# Mutating a minibinder against SigW

Our target was the ECF RNA polymerase sigma factor SigW from Bacteroidota.

Target sequence: MSRDKFHRIILPLKDKLFRLAWSIVRDSAEAEDIVQDMFVKLWSKIDEWDNIENLEAYCFRATKNLALDRMESLEIRKTENISPELESSTFTDRVTPFNKLEETERYTLLYNCIDQLPEKQKMVFQLREIEGMSYREIADTLQMSEEMVKVSLFRARGRLKKQLSGRRE

Starting binder sequence: MKKIYIEDPDSIGFAMYLFDNPKTPAAHKAVGRYIDALINGTPFEVDLRDLTPEDAKVFAEGAEFFQKFMKKENADLAPLYDELEEEEQ

Backbone model:
């Protein structure tokens, strides 16, 4: 029963959870560790899975919180002990297609524009536009109203359109 | 011959979906053209005969999904967005 829920609900989320974590920490090794840590925590609660109303939203929320926590720790480590080789090696090892394709620069441009959004707008945009989550799922994940999800999305899309339009000149 | 044509590329989600899924260099070049079209506000076109069957399927399914998604979203949210645009003027 719990193994069945894992294969039906949890395992298909792995890539989405990784992308969410990566969007926050911008480090492939750290993002993979965050998703691993989230799975470990979820397995420790295997007897409680039936009591979690929205297991998918729980996974996204836990991953978001772990990533934000990890981002704070990474900022402190960067201030005290910065190692460019470690950062480059970690990122390069996990994103092989990025290393081989000239189109990586265009992808990076789009992602950097998204990364410049205010945190709430960025998360709403990521979950809605990129991951395809419903407004209700996003509201549950980020613990905000559906109306605020829609307003945040409007502002995110408006800001991105302005940034991209400015580059056409 | 079957072509995908998008008059007004406006989906960053489609761009990221396309970047993450195709398998060949030819497909990645077409993704780059979509991203350029998105940034420049120009139409996008790809001839599926120039792609492998697997990559052609990625483009066709993604285009259908994301165009339908954005069309429905824009229609559903138009009243709110019109109101918000007036307030920001």

Every structure here was predicted, and every change in binding was computed from those structures rather than measured.

## Helices 1 and 3

We began with G13Q+E88T, which made a poorer predicted binder than the starting design. Binder G13, in helix 1, had grazed target E129 and I130, while E88, in helix 3, had grazed target F154 and R155. The mutant could not be placed reliably. Perhaps glutamine needed more room than glycine had left, but either mutation could have been responsible.

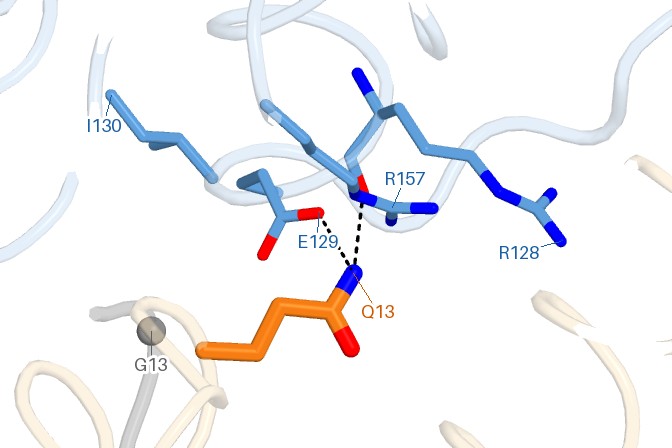
G13Q near target R128, E129, I130 and R157, with the old side chain gray, the new one orange and target residues blue. Each close-up shows one of several predicted models, with close polar atoms joined by dashes; only those that persist from model to model count as bonds in the text.

With I12Y+L77K, again made on the starting design, computed binding went down sharply. Binder I12 had rested against target F125, and L77 against target Y135 and K150. No trustworthy pose emerged, so we could only suspect that a bulky phenol fitted badly at the first site, or that two lysines repelled each other at the second.

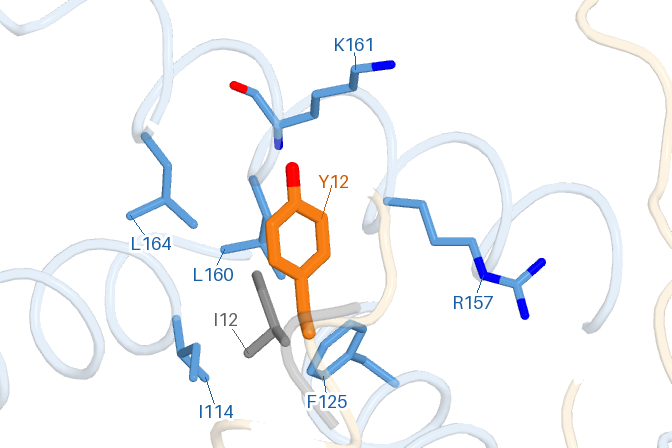
I12Y among target I114, F125, L160 and L164.

I12L+L80W made the modelled interaction much weaker. Leucine moved the branch point of the side chain facing target F125, and tryptophan added considerable bulk where binder L80 had met target K150. The pose was again uncertain, but keeping both positions hydrophobic had evidently not been enough. We stayed with the starting design.

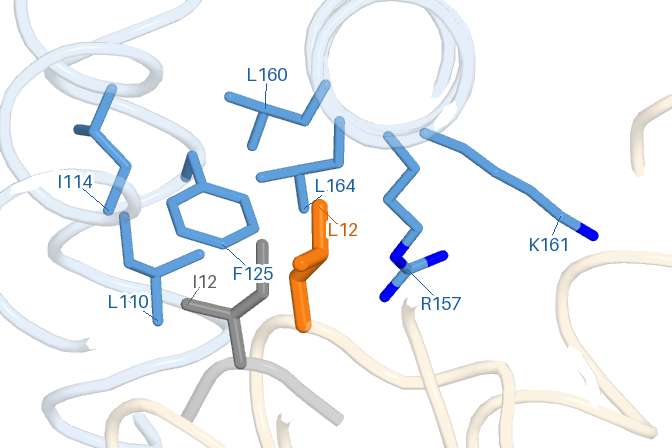
I12L with target L110, I114, F125, L160 and L164.

## The edge of helix 2

K29N left computed binding about where it was. The binder's lysine had only brushed target E103, and asparagine found no lasting partner. Nearby opposite charges can look important, but this pair apparently contributed little. The mutation was not kept.

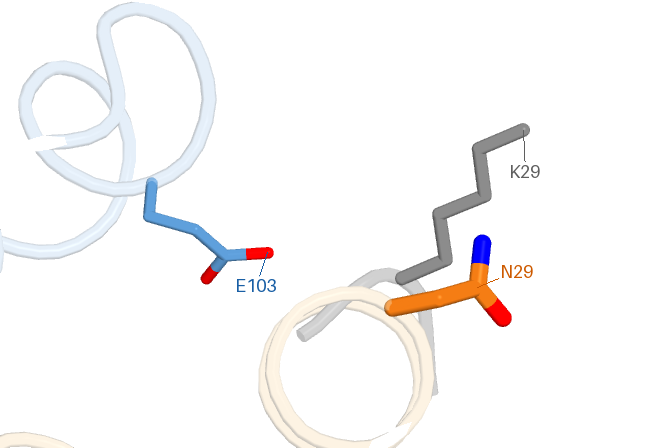
K29N beside target E103.

## Helix 3 and the target's arginines

Next came E73I, and the modelled interaction got stronger. Binder E73 had formed salt bridges with target R128 and R157 and a hydrogen bond with Y135, but it had also sat close to the target's negative E129. Isoleucine packed against R128, E129 and R157 instead. Binder F69 gained contact with target E129 and G132, and binder M70 with E129, although binder Y81 lost its hydrogen bond to R157.

Why would giving up salt bridges help? Charged side chains also have hydrocarbon stems, and isoleucine plausibly used those while avoiding both the repulsion and the cost of stripping water from a carboxylate. This became the best design so far.

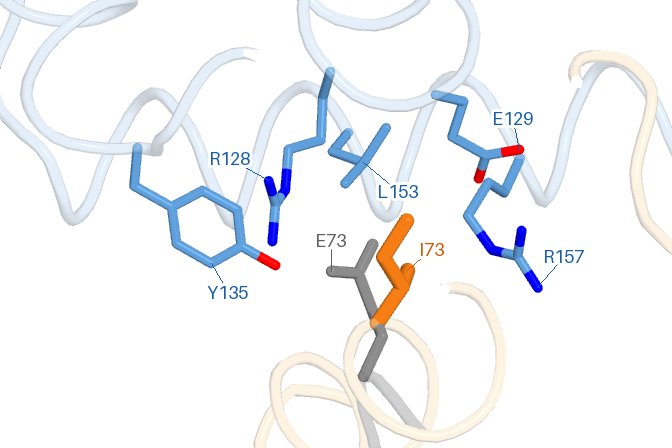
E73I among target R128, E129, Y135, L153 and R157.

Adding E87A to that design brought computed binding down. Binder E87 had formed a salt bridge with target R155, whereas alanine held no contact. Elsewhere, binder D10 gained a salt bridge with target R157, and binder I39 lost a backbone hydrogen bond to target R168. This glutamate seemed to earn its place, and it stayed.

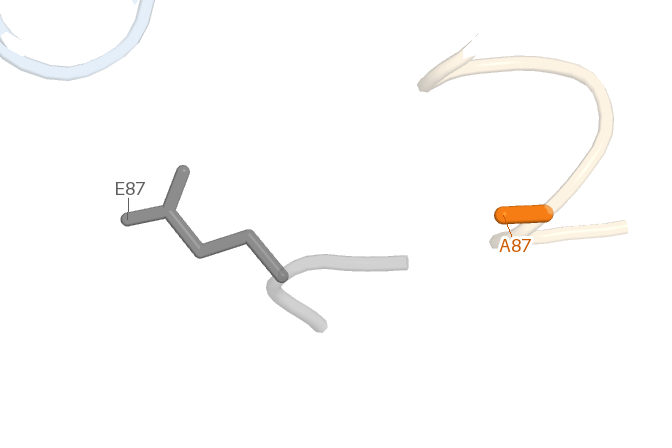
E87A, with the old binder laid onto the new pose and no target residue near enough to draw.

## The end of helix 2

N40A made no real difference to the modelled interaction. In the best design so far, binder N40 only skimmed target R168, and alanine did likewise, suggesting that the amide was dispensable. New packing between binder P25 and target F98 brought no clear benefit, and N40 was retained.

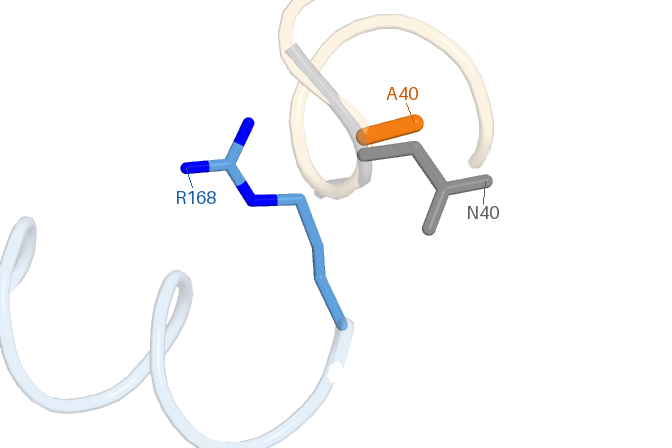
N40A next to target R168.

## Helix 3 and its neighbours

F69L gave a better predicted binder. Binder F69 had lain against target R128, E129 and G132; leucine kept the latter two and let go of R128. In helix 2, binder G32 gained a backbone hydrogen bond to target R106. The smaller side chain may have let the binder settle more comfortably than the rigid ring had. The best design so far now carried E73I+F69L.

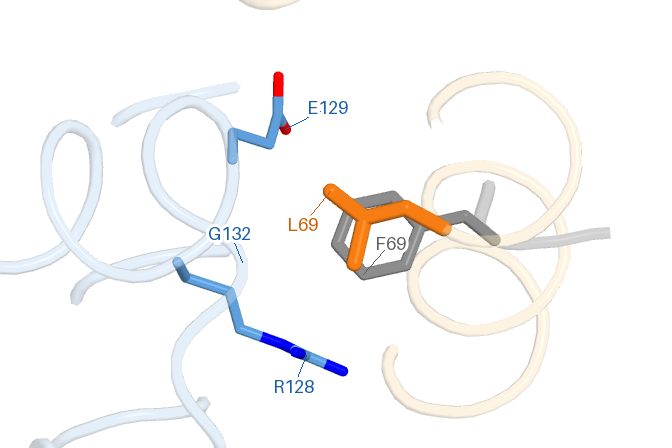
F69L against target R128, E129 and G132.

With H28F+I73T, computed binding held roughly steady. Binder H28 had lacked a stable partner, and phenylalanine just reached target E103. Threonine replaced the packing of binder I73 with a hydrogen bond to target R128. Binder L69 and L77 picked up target R128 and R157, respectively, while helix 2 lost contacts with target R106 and L109. A small, neutral polar residue thus seemed tolerable at 73, at least in this pairing. We kept neither mutation.

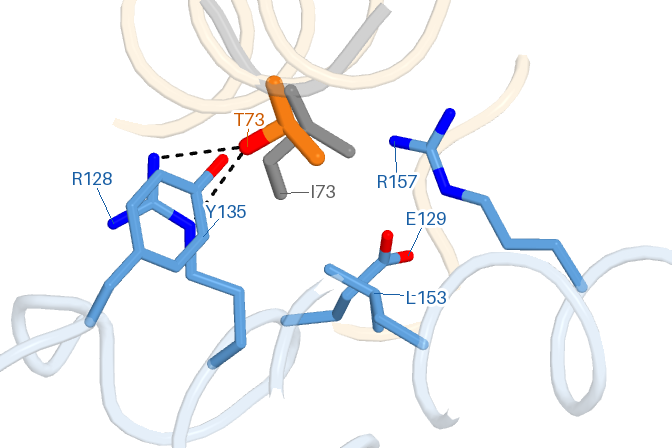
I73T with target R128, E129, Y135, L153 and R157.

H28L+L77D was about as good a predicted binder as the best design so far. The binder's new L28 packed against target K100 and E103. Binder L77 had spanned target K150, L153 and F154; aspartate kept only F154 but added a salt bridge with target R157. The new contacts may have offset the lost packing, though we could not separate the two mutations, and neither went forward.

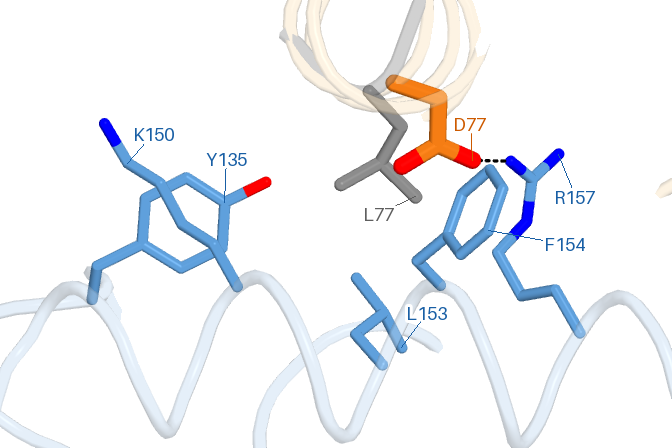
L77D among target K150, L153, F154 and R157.

The modelled interaction became far weaker with D20P+L69D. Binder D20 had lightly touched target R19, and proline had no steady partner. Binder D69 formed salt bridges with target R128 and R157 and a hydrogen bond with Y135, but lay near the target's E129. The pose shifted, and binder M70 and I73 lost their packing on E129 and R128, respectively.

This echoed the original binder E73: attractive polar contacts beside a like charge. Proline could also have distorted helix 1, however, so the aspartate could not take sole blame.

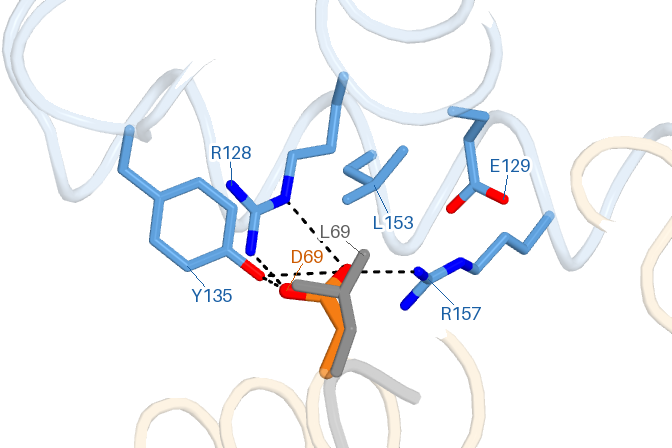
L69D near target R128, E129, Y135 and R157, with the old binder laid onto the new pose.

M70W hardly moved computed binding. Binder M70 had packed against target E129, whereas tryptophan made only glancing contact with target E129 and R157. Binder D76 gained a salt bridge with target R128, perhaps compensating. The larger side chain bought no extra packing, and methionine remained.

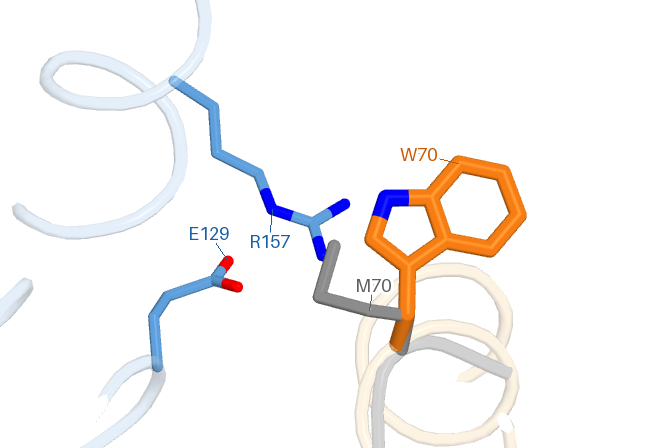
M70W beside target E129 and R157.

L77V produced a poorer predicted binder. Where leucine had reached target K150, L153 and F154, valine reached only F154. Binder I73 and L84 gained contacts with target L153 and V151, respectively, and the hydrogen bond between binder G32 and target R106 disappeared. Valine was probably too short, and unlike the earlier aspartate it offered no salt bridge in exchange.

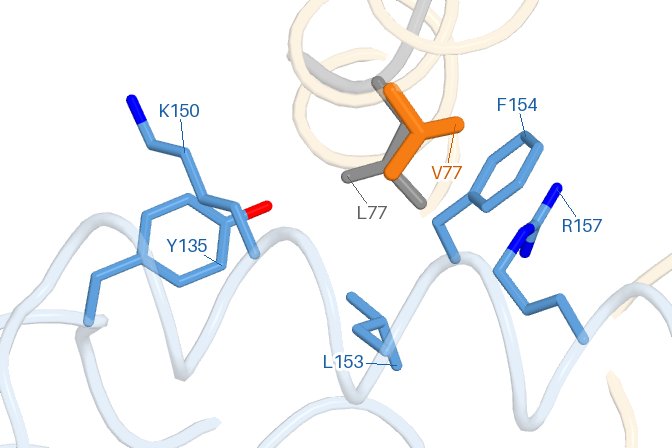
L77V with target K150, L153 and F154.

## Helix 1 and the adjoining loop

After K23Y+P25H, the modelled interaction was essentially unchanged. Neither binder position, 23 in the loop or 25 in helix 2, held on to the target before or after. Binder H28 gained a hydrogen bond to target E103, while binder G32 lost its bond to target R106. E73I+F69L remained the best design so far.

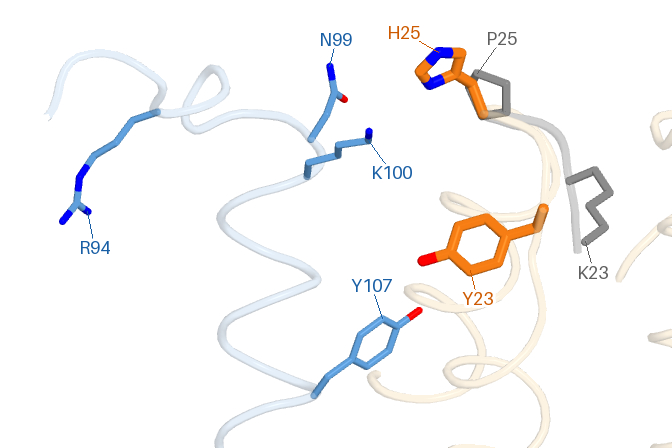
K23Y+P25H near target R94, N99, K100 and Y107.

Computed binding went up with F19I+K23T. Binder F19 had leaned on target Y107, and isoleucine engaged both Y107 and Y111, while binder T23 only brushed target F98. Further along helix 1, binder I12 gained packing against target L160 and L164 and a backbone hydrogen bond to E129. Some contacts with target R106, L109 and R157 were lost.

The compact isoleucine may have seated helix 1 better, but no design tested it alone. Both mutations joined the best design so far.

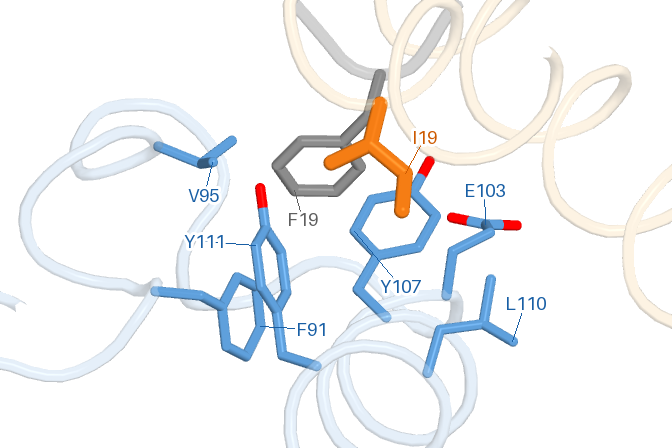
F19I among target E103, Y107, L110 and Y111.

## Helix 3 and the target's aromatic residues

D76I+L84M was a much poorer predicted binder. Binder D76 had both packed against and hydrogen-bonded to target Y135, and binder L84 had rested on target F154. Isoleucine's side chain could not supply that bond, and flexible methionine might have fitted the ring less well. Without a dependable pose, both explanations remained guesses.

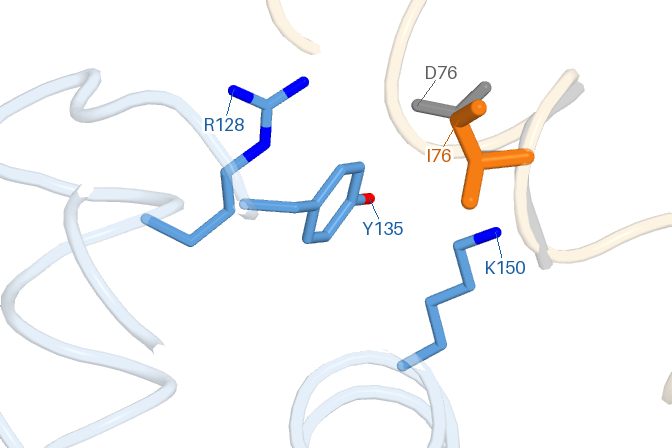
D76I near target R128, Y135 and K150.

With I73Y, the modelled interaction got much weaker. Binder I73 had nestled against target R128, E129 and L153; tyrosine met L153 and R157 instead. Binder I12 lost its backbone hydrogen bond to E129, binder M70 lost its packing there, and binder D20 lost a salt bridge with target R94. The ring was probably too large, disturbing the interface well beyond its own site.

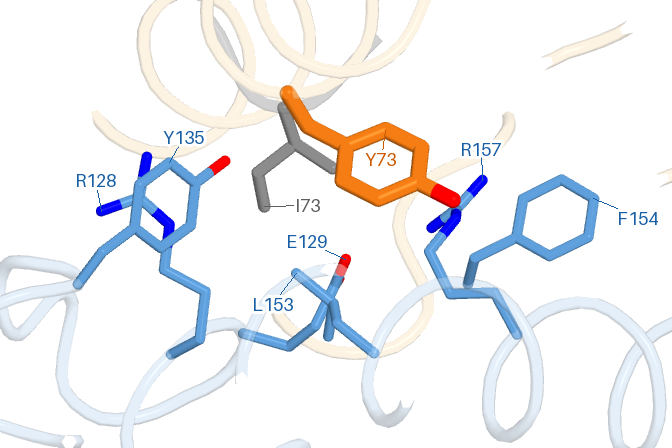
I73Y among target R128, E129, L153 and R157.

## What SigW wants from a binder

The best design overall carried F19I+K23T+F69L+E73I and was a far better predicted binder than the start, with a confidently modelled interface.

Final binder sequence: MKKIYIEDPDSIGFAMYLIDNPTTPAAHKAVGRYIDALINGTPFEVDLRDLTPEDAKVFAEGAEFFQKLMKKINADLAPLYDELEEEEQ

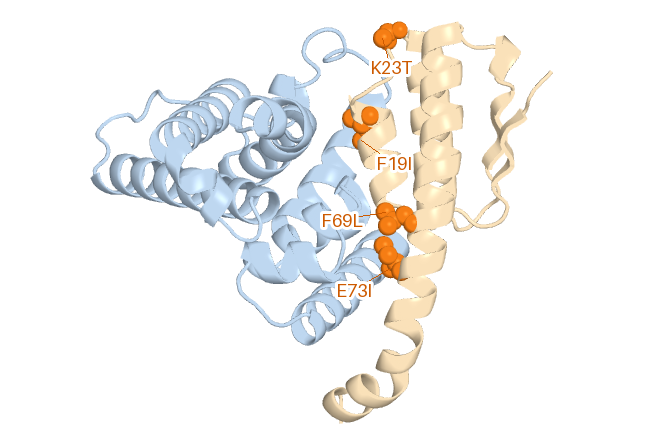
The final complex, with the target pale blue, the binder pale orange and the side chains of F19I+K23T+F69L+E73I as orange spheres.

The predictions favored medium-sized aliphatic side chains around target E129, with leucine at binder position 69 and isoleucine at 73. Further along helix 3, binder L77, L80, Y81 and L84 gathered around target F154. They were flanked by acids with suitable partners: binder D76 with target Y135, and binder E87 with target R155.

On helix 1, the favored design set hydrophobic I12, M16 and I19 against a target surface that included F125, I114, Y111 and Y107. On helix 2, binder H28, V31 and I35 also met Y107, binder D36 paired with target R106, and binder I39 reached target L164 and R168, though several of these positions were never varied.

The predictions argued against a large ring or a glutamate at binder position 73, against shortening L77 without a replacement interaction, and against removing the charge at 87. Changes at 12, or an aspartate at 69, called for caution, although they were tested only in pairs. Peripheral positions such as 25, 29 and 40 offered little. Overall, computed binding favored well-fitted hydrophobic packing, even against charged target residues, with acids placed where they could find a partner without crowding a like charge.